# Editing a minibinder against a Cellvibrio DUF3077 domain-containing protein

Target, the DUF3077 domain-containing protein from Cellvibrio: MENTDQYSFKPLSSNFGTDKVLFLNTEAPRLDIIDAANLRFTAAKDLISTIACMTIQDMPDNSITPICQAAHLLLSDAWDLLQVGIYKKGVGDE

Starting binder: KKKKKKKKKKEIKKLAAELKKLAGKVGNEDIEEMVEDFFEAVSKGKAQDAFEAAVELVDLAIKNVKNPEELLKLLYLAMEAMSILMSQ

Predicted complex (target, then binder):
């Protein structure tokens, strides 16, 4: 696929290695970008809150680490989105 | 507005105390420093700085905290405090 320079796409920090697969569209409306960040933050918080209410001693240790890693991915994406959405000028204002 | 802000300030202080106590129990200096950075940003109302610190705290905790209960509690406390900050 050709480079998409006509869209201002920023690679997410959650890309592993040198291949960049996941991008955010920096030209999307500011509120949509912030909504995407809030969706991911809320998902991560709800995931951790749900597990924190469970009896941890009944869970295998290896089940906690992948869940926390998934929450971290969501938070990392939320951070990347907030960086763009908060500092984006003129999208809602002109 | 003042009632909501005052109630949220109380809750954040409670979470800060719990998070600091847990970070001390874990005994990792990088985690303790990030917890202080997080709550300094929260106290100054710098939501973006607080979020950055929270993301780093989560990464540090995953890498350094072997006890699953402590790991989940650290993440829960940080996310809860961040949720309150973002809801203002």
């Amino acid at each position: 696929m050709e480079n998409t320079d006509q869209y201002s796409f920023k690679p997410l920090s959650s890309n592993f290695g040198t291949d960049k697969v996941l991008f955010l569209n920096t030209e999307a409306p500011r509120l949509d970008i912030i909504d995407a960040a809030n969706l991911r933050f809320t998902a991560a918080k709800d995931l951790i809150s749900t597990i924190a209410c469970m009896t941890i001693q009944d869970m295998p240790d290896n089940s906690i680490t992948p869940i926390c890693q998934a929450a971290h991915l969501l938070l990392s994406d939320a951070w990347d989105l907030l960086q763009v959405g908060i500092y984006k000028k003129g999208v809602g204002d002109e | 507005k003042k009632k909501k802000k005052k109630k949220k300030k109380k809750e954040i202080k409670k979470l800060a105390a719990e998070l600091k106590k847990l970070a001390g129990k874990v005994g990792n200096e990088d985690i303790e420093e990030m917890v202080e950075d997080f709550f300094e940003a929260v106290s100054k109302g710098k939501a973006q700085d607080a979020f950055e610190a929270a993301v780093e705290l989560v990464d540090l905790a995953i890498k350094n905290v072997k006890n699953p209960e402590e790991l989940l509690k650290l993440l829960y406390l940080a996310m809860e405090a961040m949720s309150i900050l973002m809801s203002q």

All structures here are predicted, and each binding outcome is computed from them rather than measured.

## Leucine in place of Val55

Q: Binder Val55, on helix 3, touches target Leu75. What does leucine's extra carbon do?

A: Predicted affinity rises sharply, and this candidate becomes the running best. Leucine keeps target Leu75 and adds Ser76 and Trp79, probably burying more nonpolar surface, although binder Gln48 and Phe51 shed some contacts.

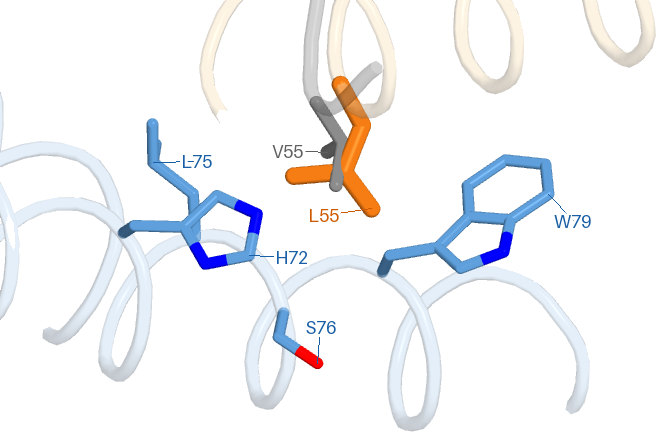
Leucine (orange) in place of binder Val55 (gray), with target His72, Leu75, Ser76 and Trp79 (blue). Each close-up shows one of several predicted models, with close polar atoms joined by dashes; the description keeps to bonds found in a majority of the models.

## Valine in place of Ala47, tyrosine in place of Glu52, leucine in place of Ile62

Q: On binder helix 3, Ala47 grazes target Tyr87, Glu52 meets target Trp79, and Ile62 rests on target Cys68, Gln69 and His72. How do these edits fare?

A: The candidate scores far below the running best. No reliable binding arrangement emerges, so contacts cannot identify the cause.

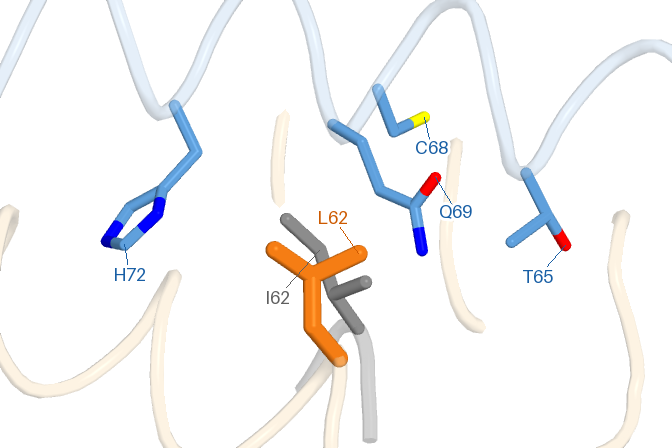
Leucine in place of binder Ile62, with target Cys68, Gln69 and His72.

## Glutamate in place of Asp59

Q: Binder Asp59, on helix 3, lies against target His72. Does a longer acid matter?

A: Predicted affinity holds steady, and aspartate stays. Glutamate meets the same histidine, so its reach apparently adds little.

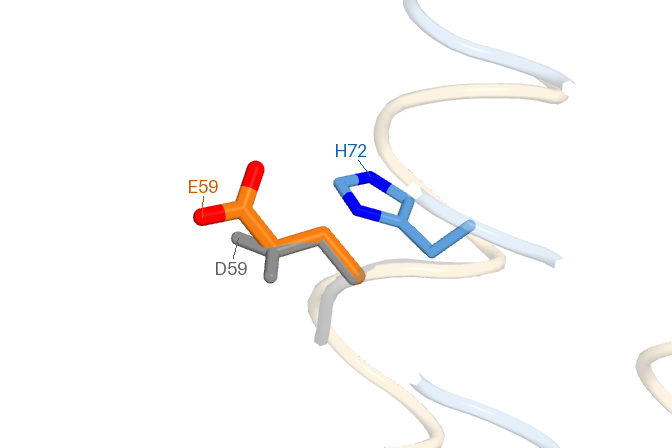
Glutamate in place of binder Asp59, with target His72.

## Methionine in place of Leu72, alanine in place of Glu80

Q: On binder helix 4, Leu72 contacts target Ile51 and Ile64, while Glu80 forms a salt bridge with target Lys45. What follows from replacing both?

A: Predicted affinity falls steeply, and the pair is dropped. The binder cannot be placed with confidence. Alanine cannot form a salt bridge and methionine may fit differently, but neither effect is isolated.

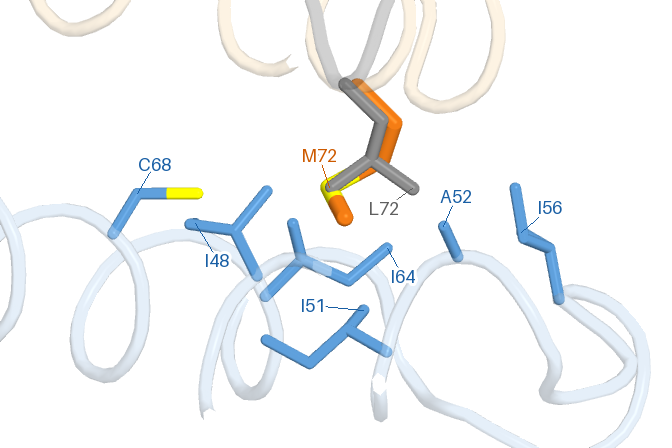
Methionine in place of binder Leu72, with target Ile48, Ile51, Ala52, Ile56 and Ile64.

## Proline in place of Gln48, asparagine in place of Pro68

Q: Binder Gln48, on helix 3, touches target Trp79 and Tyr87; binder Pro68, on helix 4, touches target Ile56 and Ile64. What does adding one proline and removing another do?

A: The pair is expected to enhance affinity greatly, and both edits carry forward. Binder Pro48 keeps only target Tyr87. Binder Asn68 retains both isoleucine contacts and hydrogen-bonds to target Ser63 and the backbone of Ile56 and Pro60. Nearby, binder Lys66 now meets target Asp61 and bonds backbone to backbone with Asn62. An amide can donate and accept hydrogen bonds, which plausibly suits this target loop, though the new proline may contribute too.

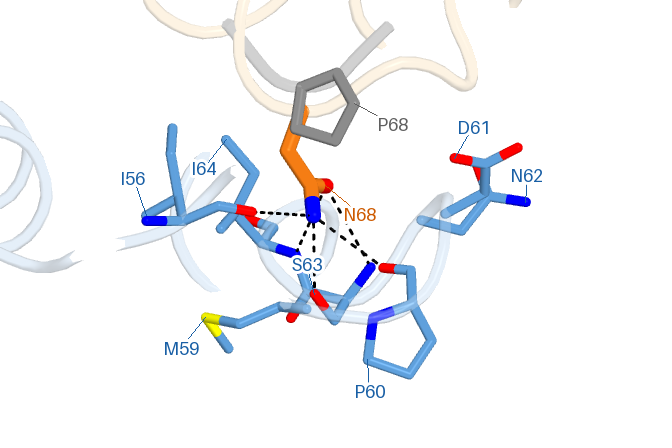
Asparagine in place of binder Pro68, with target Ile56 and Met59 through Ile64.

## Leucine in place of Ala54

Q: Binder Ala54, on helix 3, has no consistent target contact. Does more bulk change anything?

A: The candidate scores level with the running best, so alanine remains. Leucine only brushes target Phe41, and contacts gained and lost elsewhere may cancel.

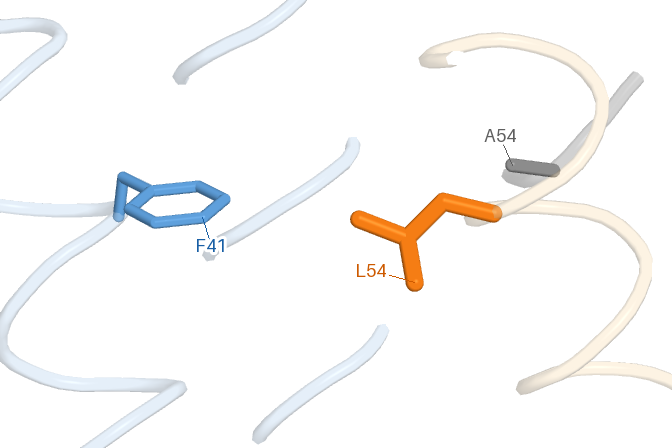
Leucine in place of binder Ala54, with target Phe41.

## Serine in place of Ala78, valine in place of Met79, glutamate in place of Ser83

Q: On binder helix 4, Ala78 has no steady partner, Met79 touches target Ala44, Lys45, Ile48 and Leu75, and Ser83 touches target Phe41. How does this trio compare?

A: Predicted affinity increases, and all three edits join the running best. Binder Ser78 still lacks a partner, while Val79 and Glu83 both lie against target Phe41 and Lys45. The glutamate also forms a salt bridge with that lysine, a plausible benefit that cannot be separated from the other edits.

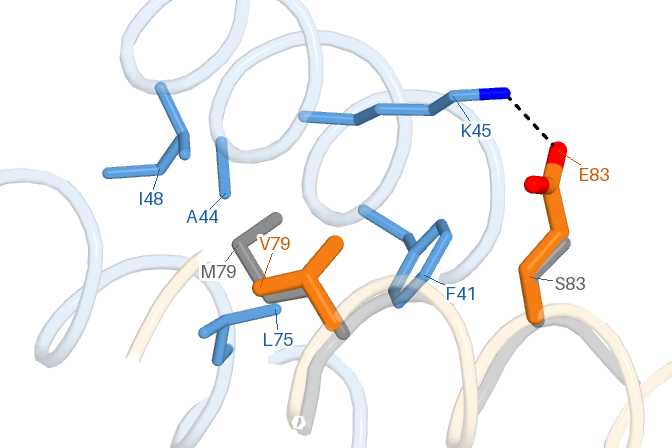
Valine in place of binder Met79 and glutamate in place of Ser83, with target Phe41, Ala44, Lys45, Ile48 and Leu75.

## Lysine in place of Tyr76

Q: Binder Tyr76, on helix 4, leans on target Ile48. What if a flexible, charged chain replaces the ring?

A: Predicted affinity is essentially unchanged, and tyrosine stays. Lysine touches target Ala52 instead, suggesting that the ring is dispensable.

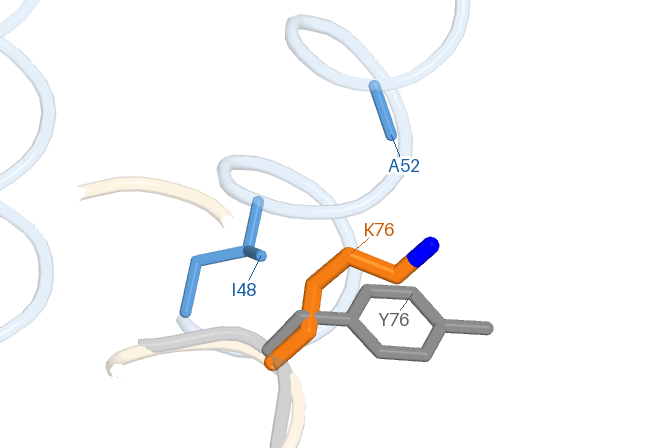
Lysine in place of binder Tyr76, with target Ile48 and Ala52.

## Glutamine in place of Glu69, valine in place of Glu83, glutamine in place of Leu85

Q: On binder helix 4, Glu69 skims target Ile56 and Gln57, Glu83 engages target Phe41 and Lys45, and Leu85 makes a backbone hydrogen bond to target Tyr87. Where do these edits lead?

A: Predicted affinity decreases, and none is kept. Binder Gln69 settles against its target neighbors, but Val83 loses the salt bridge and Gln85 has no stable contact. Those losses probably outweigh the added packing.

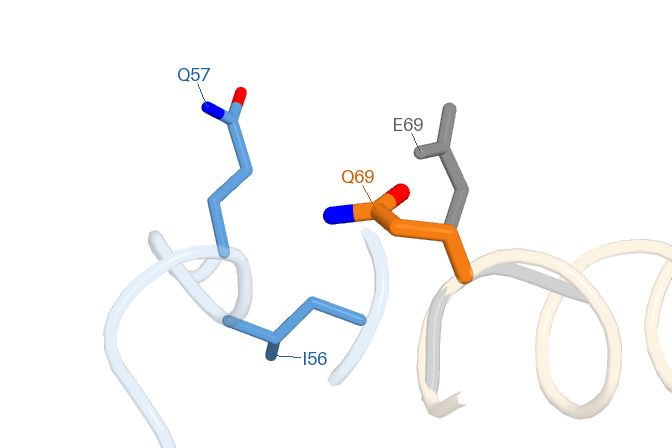
Glutamine in place of binder Glu69, with target Ile56 and Gln57.

## Tyrosine in place of Phe51, tryptophan in place of Leu75

Q: Binder Phe51, on helix 3, contacts target Trp79 and Leu82; binder Leu75, on helix 4, contacts target Ile48 and Cys68. How do larger side chains fare?

A: They are expected to reduce affinity greatly and are discarded. Tyrosine keeps the same partners and tryptophan adds target Ala71 and Leu75, but binder Asn68, Leu72 and Met82 lose contacts. The bulky indole may disturb neighboring packing, although tyrosine's hydroxyl could also be costly.

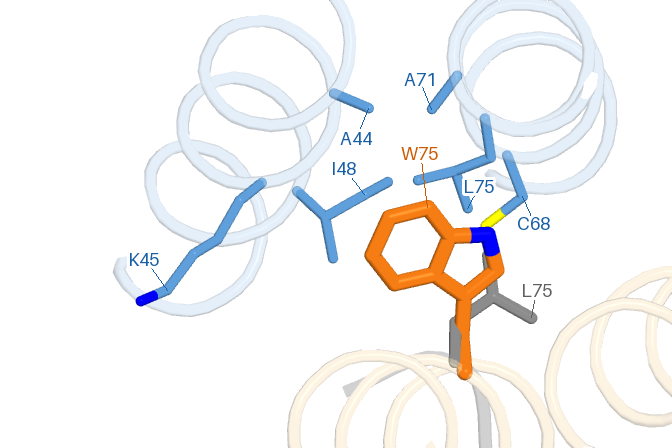
Tryptophan in place of binder Leu75, with target Ile48, Cys68, Ala71 and Leu75.

## Threonine in place of Val58, histidine in place of Ile62, tyrosine in place of Asn68

Q: On binder helix 3, Val58 touches target His72 and Leu75, and Ile62 touches target Cys68, Gln69 and His72. Binder Asn68 bonds to the target backbone at Met59, Pro60, Ser63 and Ile64. What happens when all three change?

A: Predicted affinity falls a long way, so the running best stands. Threonine hydrogen-bonds to target His72, while binder His62 loses touch with it. Tyrosine makes none of asparagine's hydrogen bonds, and binder Lys66 leaves the target loop. Losing that network is a likely contributor.

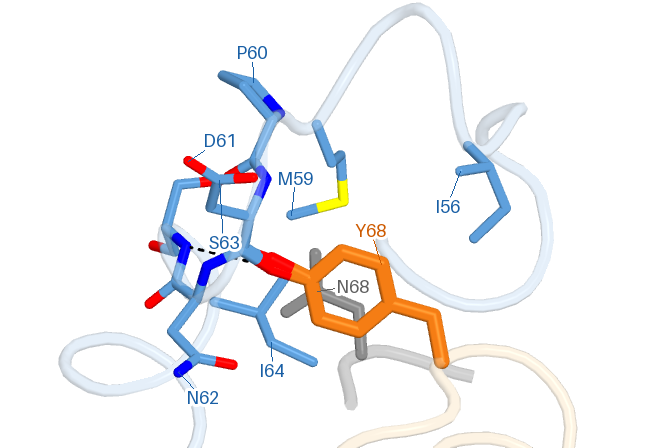
Tyrosine in place of binder Asn68, with target Ile56 and Met59 through Ile64.

## Arginine in place of Leu55, asparagine in place of Glu83

Q: Binder Leu55 sits against target Leu75, Ser76 and Trp79; binder Glu83 meets target Phe41 and Lys45. What does shifting their charges do?

A: The candidate scores far below the running best and is set aside. Arginine retains only target Trp79, and asparagine only target Phe41. A charge on a largely nonpolar patch and a missing salt bridge may both hurt.

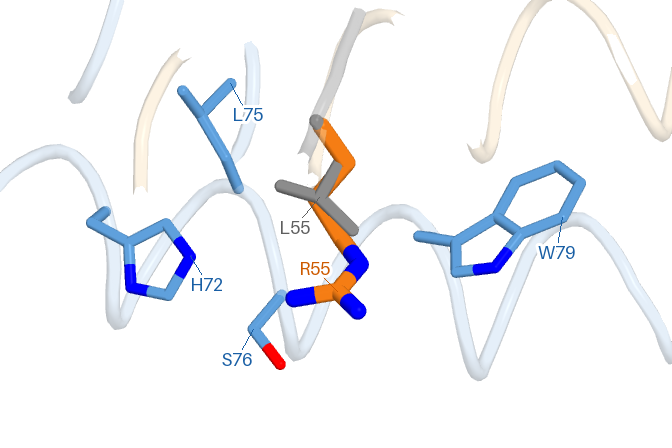
Arginine in place of binder Leu55, with target His72, Leu75, Ser76 and Trp79.

## Methionine in place of Leu75, lysine in place of Tyr76, isoleucine in place of Met86

Q: On binder helix 4, Leu75 touches target Ile48 and Cys68, Tyr76 touches target Ile48, and Met86 touches target Phe41 and Leu82. How does this combination score?

A: About level with the running best, which stays. All three positions keep their partners and lysine adds target Ala52, so the packing seems broadly preserved despite shifts elsewhere.

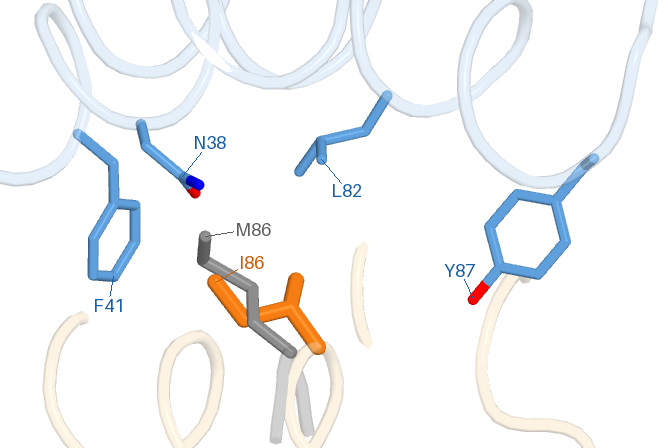
Isoleucine in place of binder Met86, with target Asn38, Phe41, Leu82 and Tyr87.

## Isoleucine in place of Met86

Q: Binder Met86 spans target Phe41 and Leu82. What does isoleucine do alone?

A: Predicted affinity hardly moves, and methionine is retained. The shorter, branched chain reaches only target Phe41, suggesting that the other contact matters little.

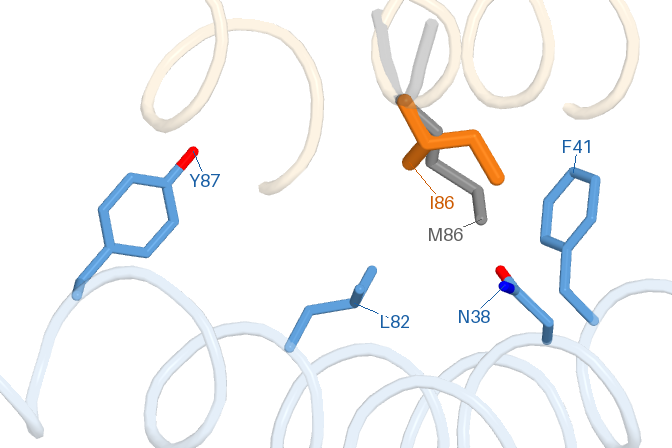
Isoleucine in place of binder Met86, with target Asn38, Phe41, Leu82 and Tyr87.

## Leucine in place of Val65, tyrosine in place of Asn67

Q: In a binder loop, Val65 grazes target Asn62 and Asn67 grazes target Asp61. What comes of enlarging both?

A: Predicted affinity decreases sharply, and neither edit survives. The modelled complex is too uncertain for contacts to explain why, though added bulk might distort the turn into helix 4.

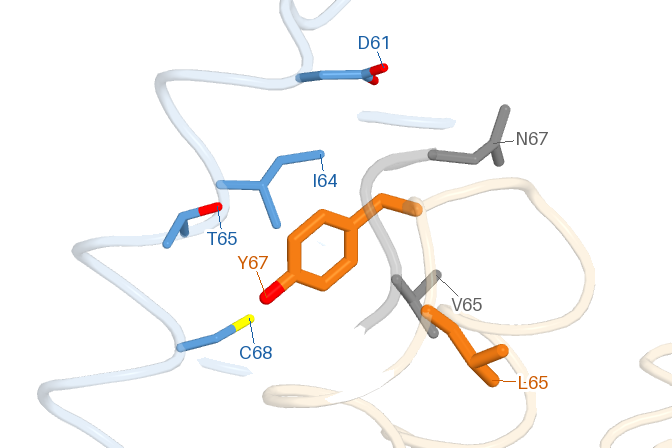
Tyrosine in place of binder Asn67 and leucine in place of Val65, with target Asp61, Ile64, Thr65 and Cys68.

## Isoleucine in place of Val58, methionine in place of Leu75, lysine in place of Tyr76

Q: Binder Val58 meets target His72 and Leu75. The binder's own Leu75 and Tyr76 share target Ile48, the leucine also touching target Cys68. Does this set shift the prediction?

A: It scores much like the running best and is not adopted. Isoleucine keeps only target His72, methionine keeps both partners, and lysine moves to target Ala52. These modest rearrangements appear tolerable.

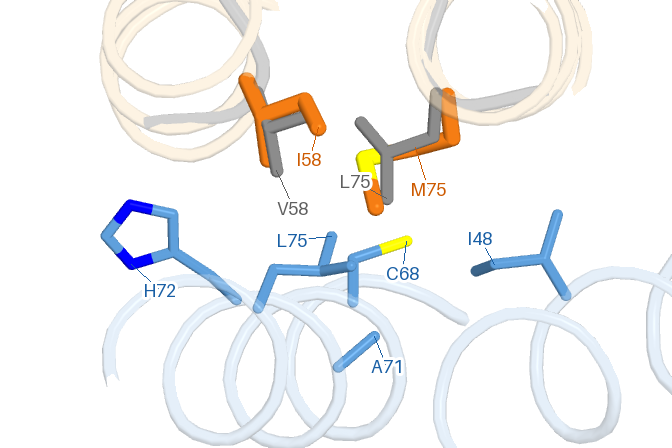
Methionine in place of binder Leu75 and isoleucine in place of Val58, with target Ile48, Cys68, His72 and Leu75.

## Methionine in place of Leu75

Q: Binder Leu75 rests on target Ile48 and Cys68. How does methionine fare by itself?

A: Predicted affinity stays about the same, so leucine remains. Methionine holds both contacts, probably because it is similarly sized and nonpolar.

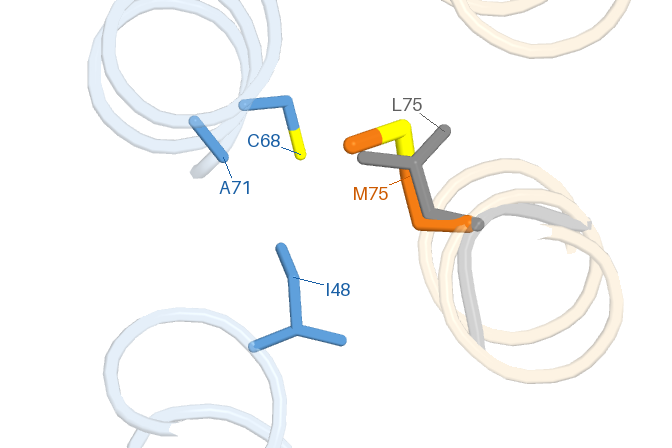
Methionine in place of binder Leu75, with target Ile48, Cys68 and Ala71.

## Glutamine in place of Glu69

Q: Binder Glu69 lightly contacts target Ile56 and Gln57. What does removing just its charge do?

A: Predicted affinity shows no clear change, and glutamate stays. Glutamine lies against both residues and hydrogen-bonds to target Gln57, perhaps merely replacing a bond to water. The earlier decrease involving this edit therefore more likely came from binder position 83 or 85.

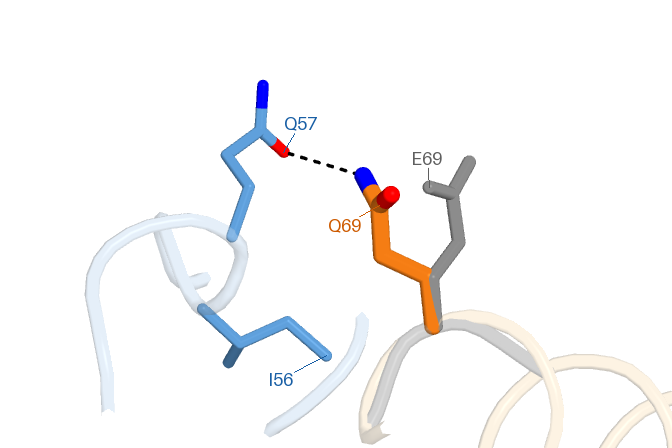
Glutamine in place of binder Glu69, with target Ile56 and Gln57.

## The resulting design

The overall best: KKKKKKKKKKEIKKLAAELKKLAGKVGNEDIEEMVEDFFEAVSKGKAPDAFEAALELVDLAIKNVKNNEELLKLLYLSVEAMEILMSQ

This binder scores far above the start, carrying Pro48, Leu55, Asn68, Ser78, Val79 and Glu83.

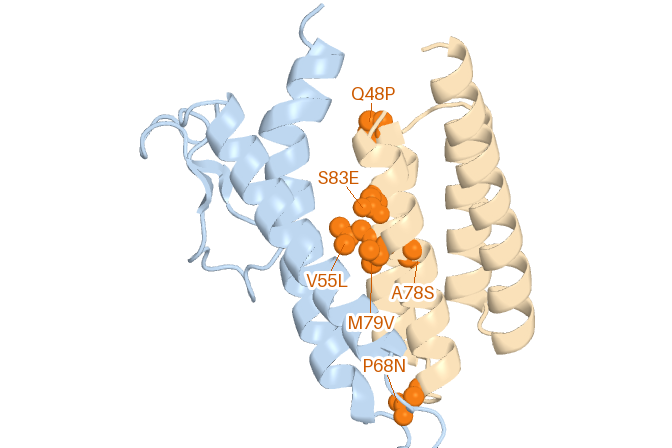
The final complex, with the target pale blue, the binder pale orange and side chains that differ from the start as orange spheres.

## What this target wants from a binder

The predictions favor a largely nonpolar face on binder helices 3 and 4, flanked by polar anchors. Leucine at binder position 55, against target Leu75, Ser76 and Trp79, is the only gain traced to a single edit. Combined edits support a small amide at binder position 68, bonding to the target backbone between Met59 and Ile64, and an acid at 83, pairing with target Lys45.

Medium-sized nonpolar chains suit the modelled packing: leucine or methionine at binder position 75, and methionine or isoleucine at 86. Binder positions 54, 59, 69 and 76 tolerate the alternatives tried without a predicted gain.

The predictions disfavor candidates with arginine at binder position 55, large rings at 68 or 75, a bulkier loop at 65 and 67, a replaced Ile62, or no acid at 80 or 83. Each of these warnings comes from combined edits, so the individual costs remain uncertain.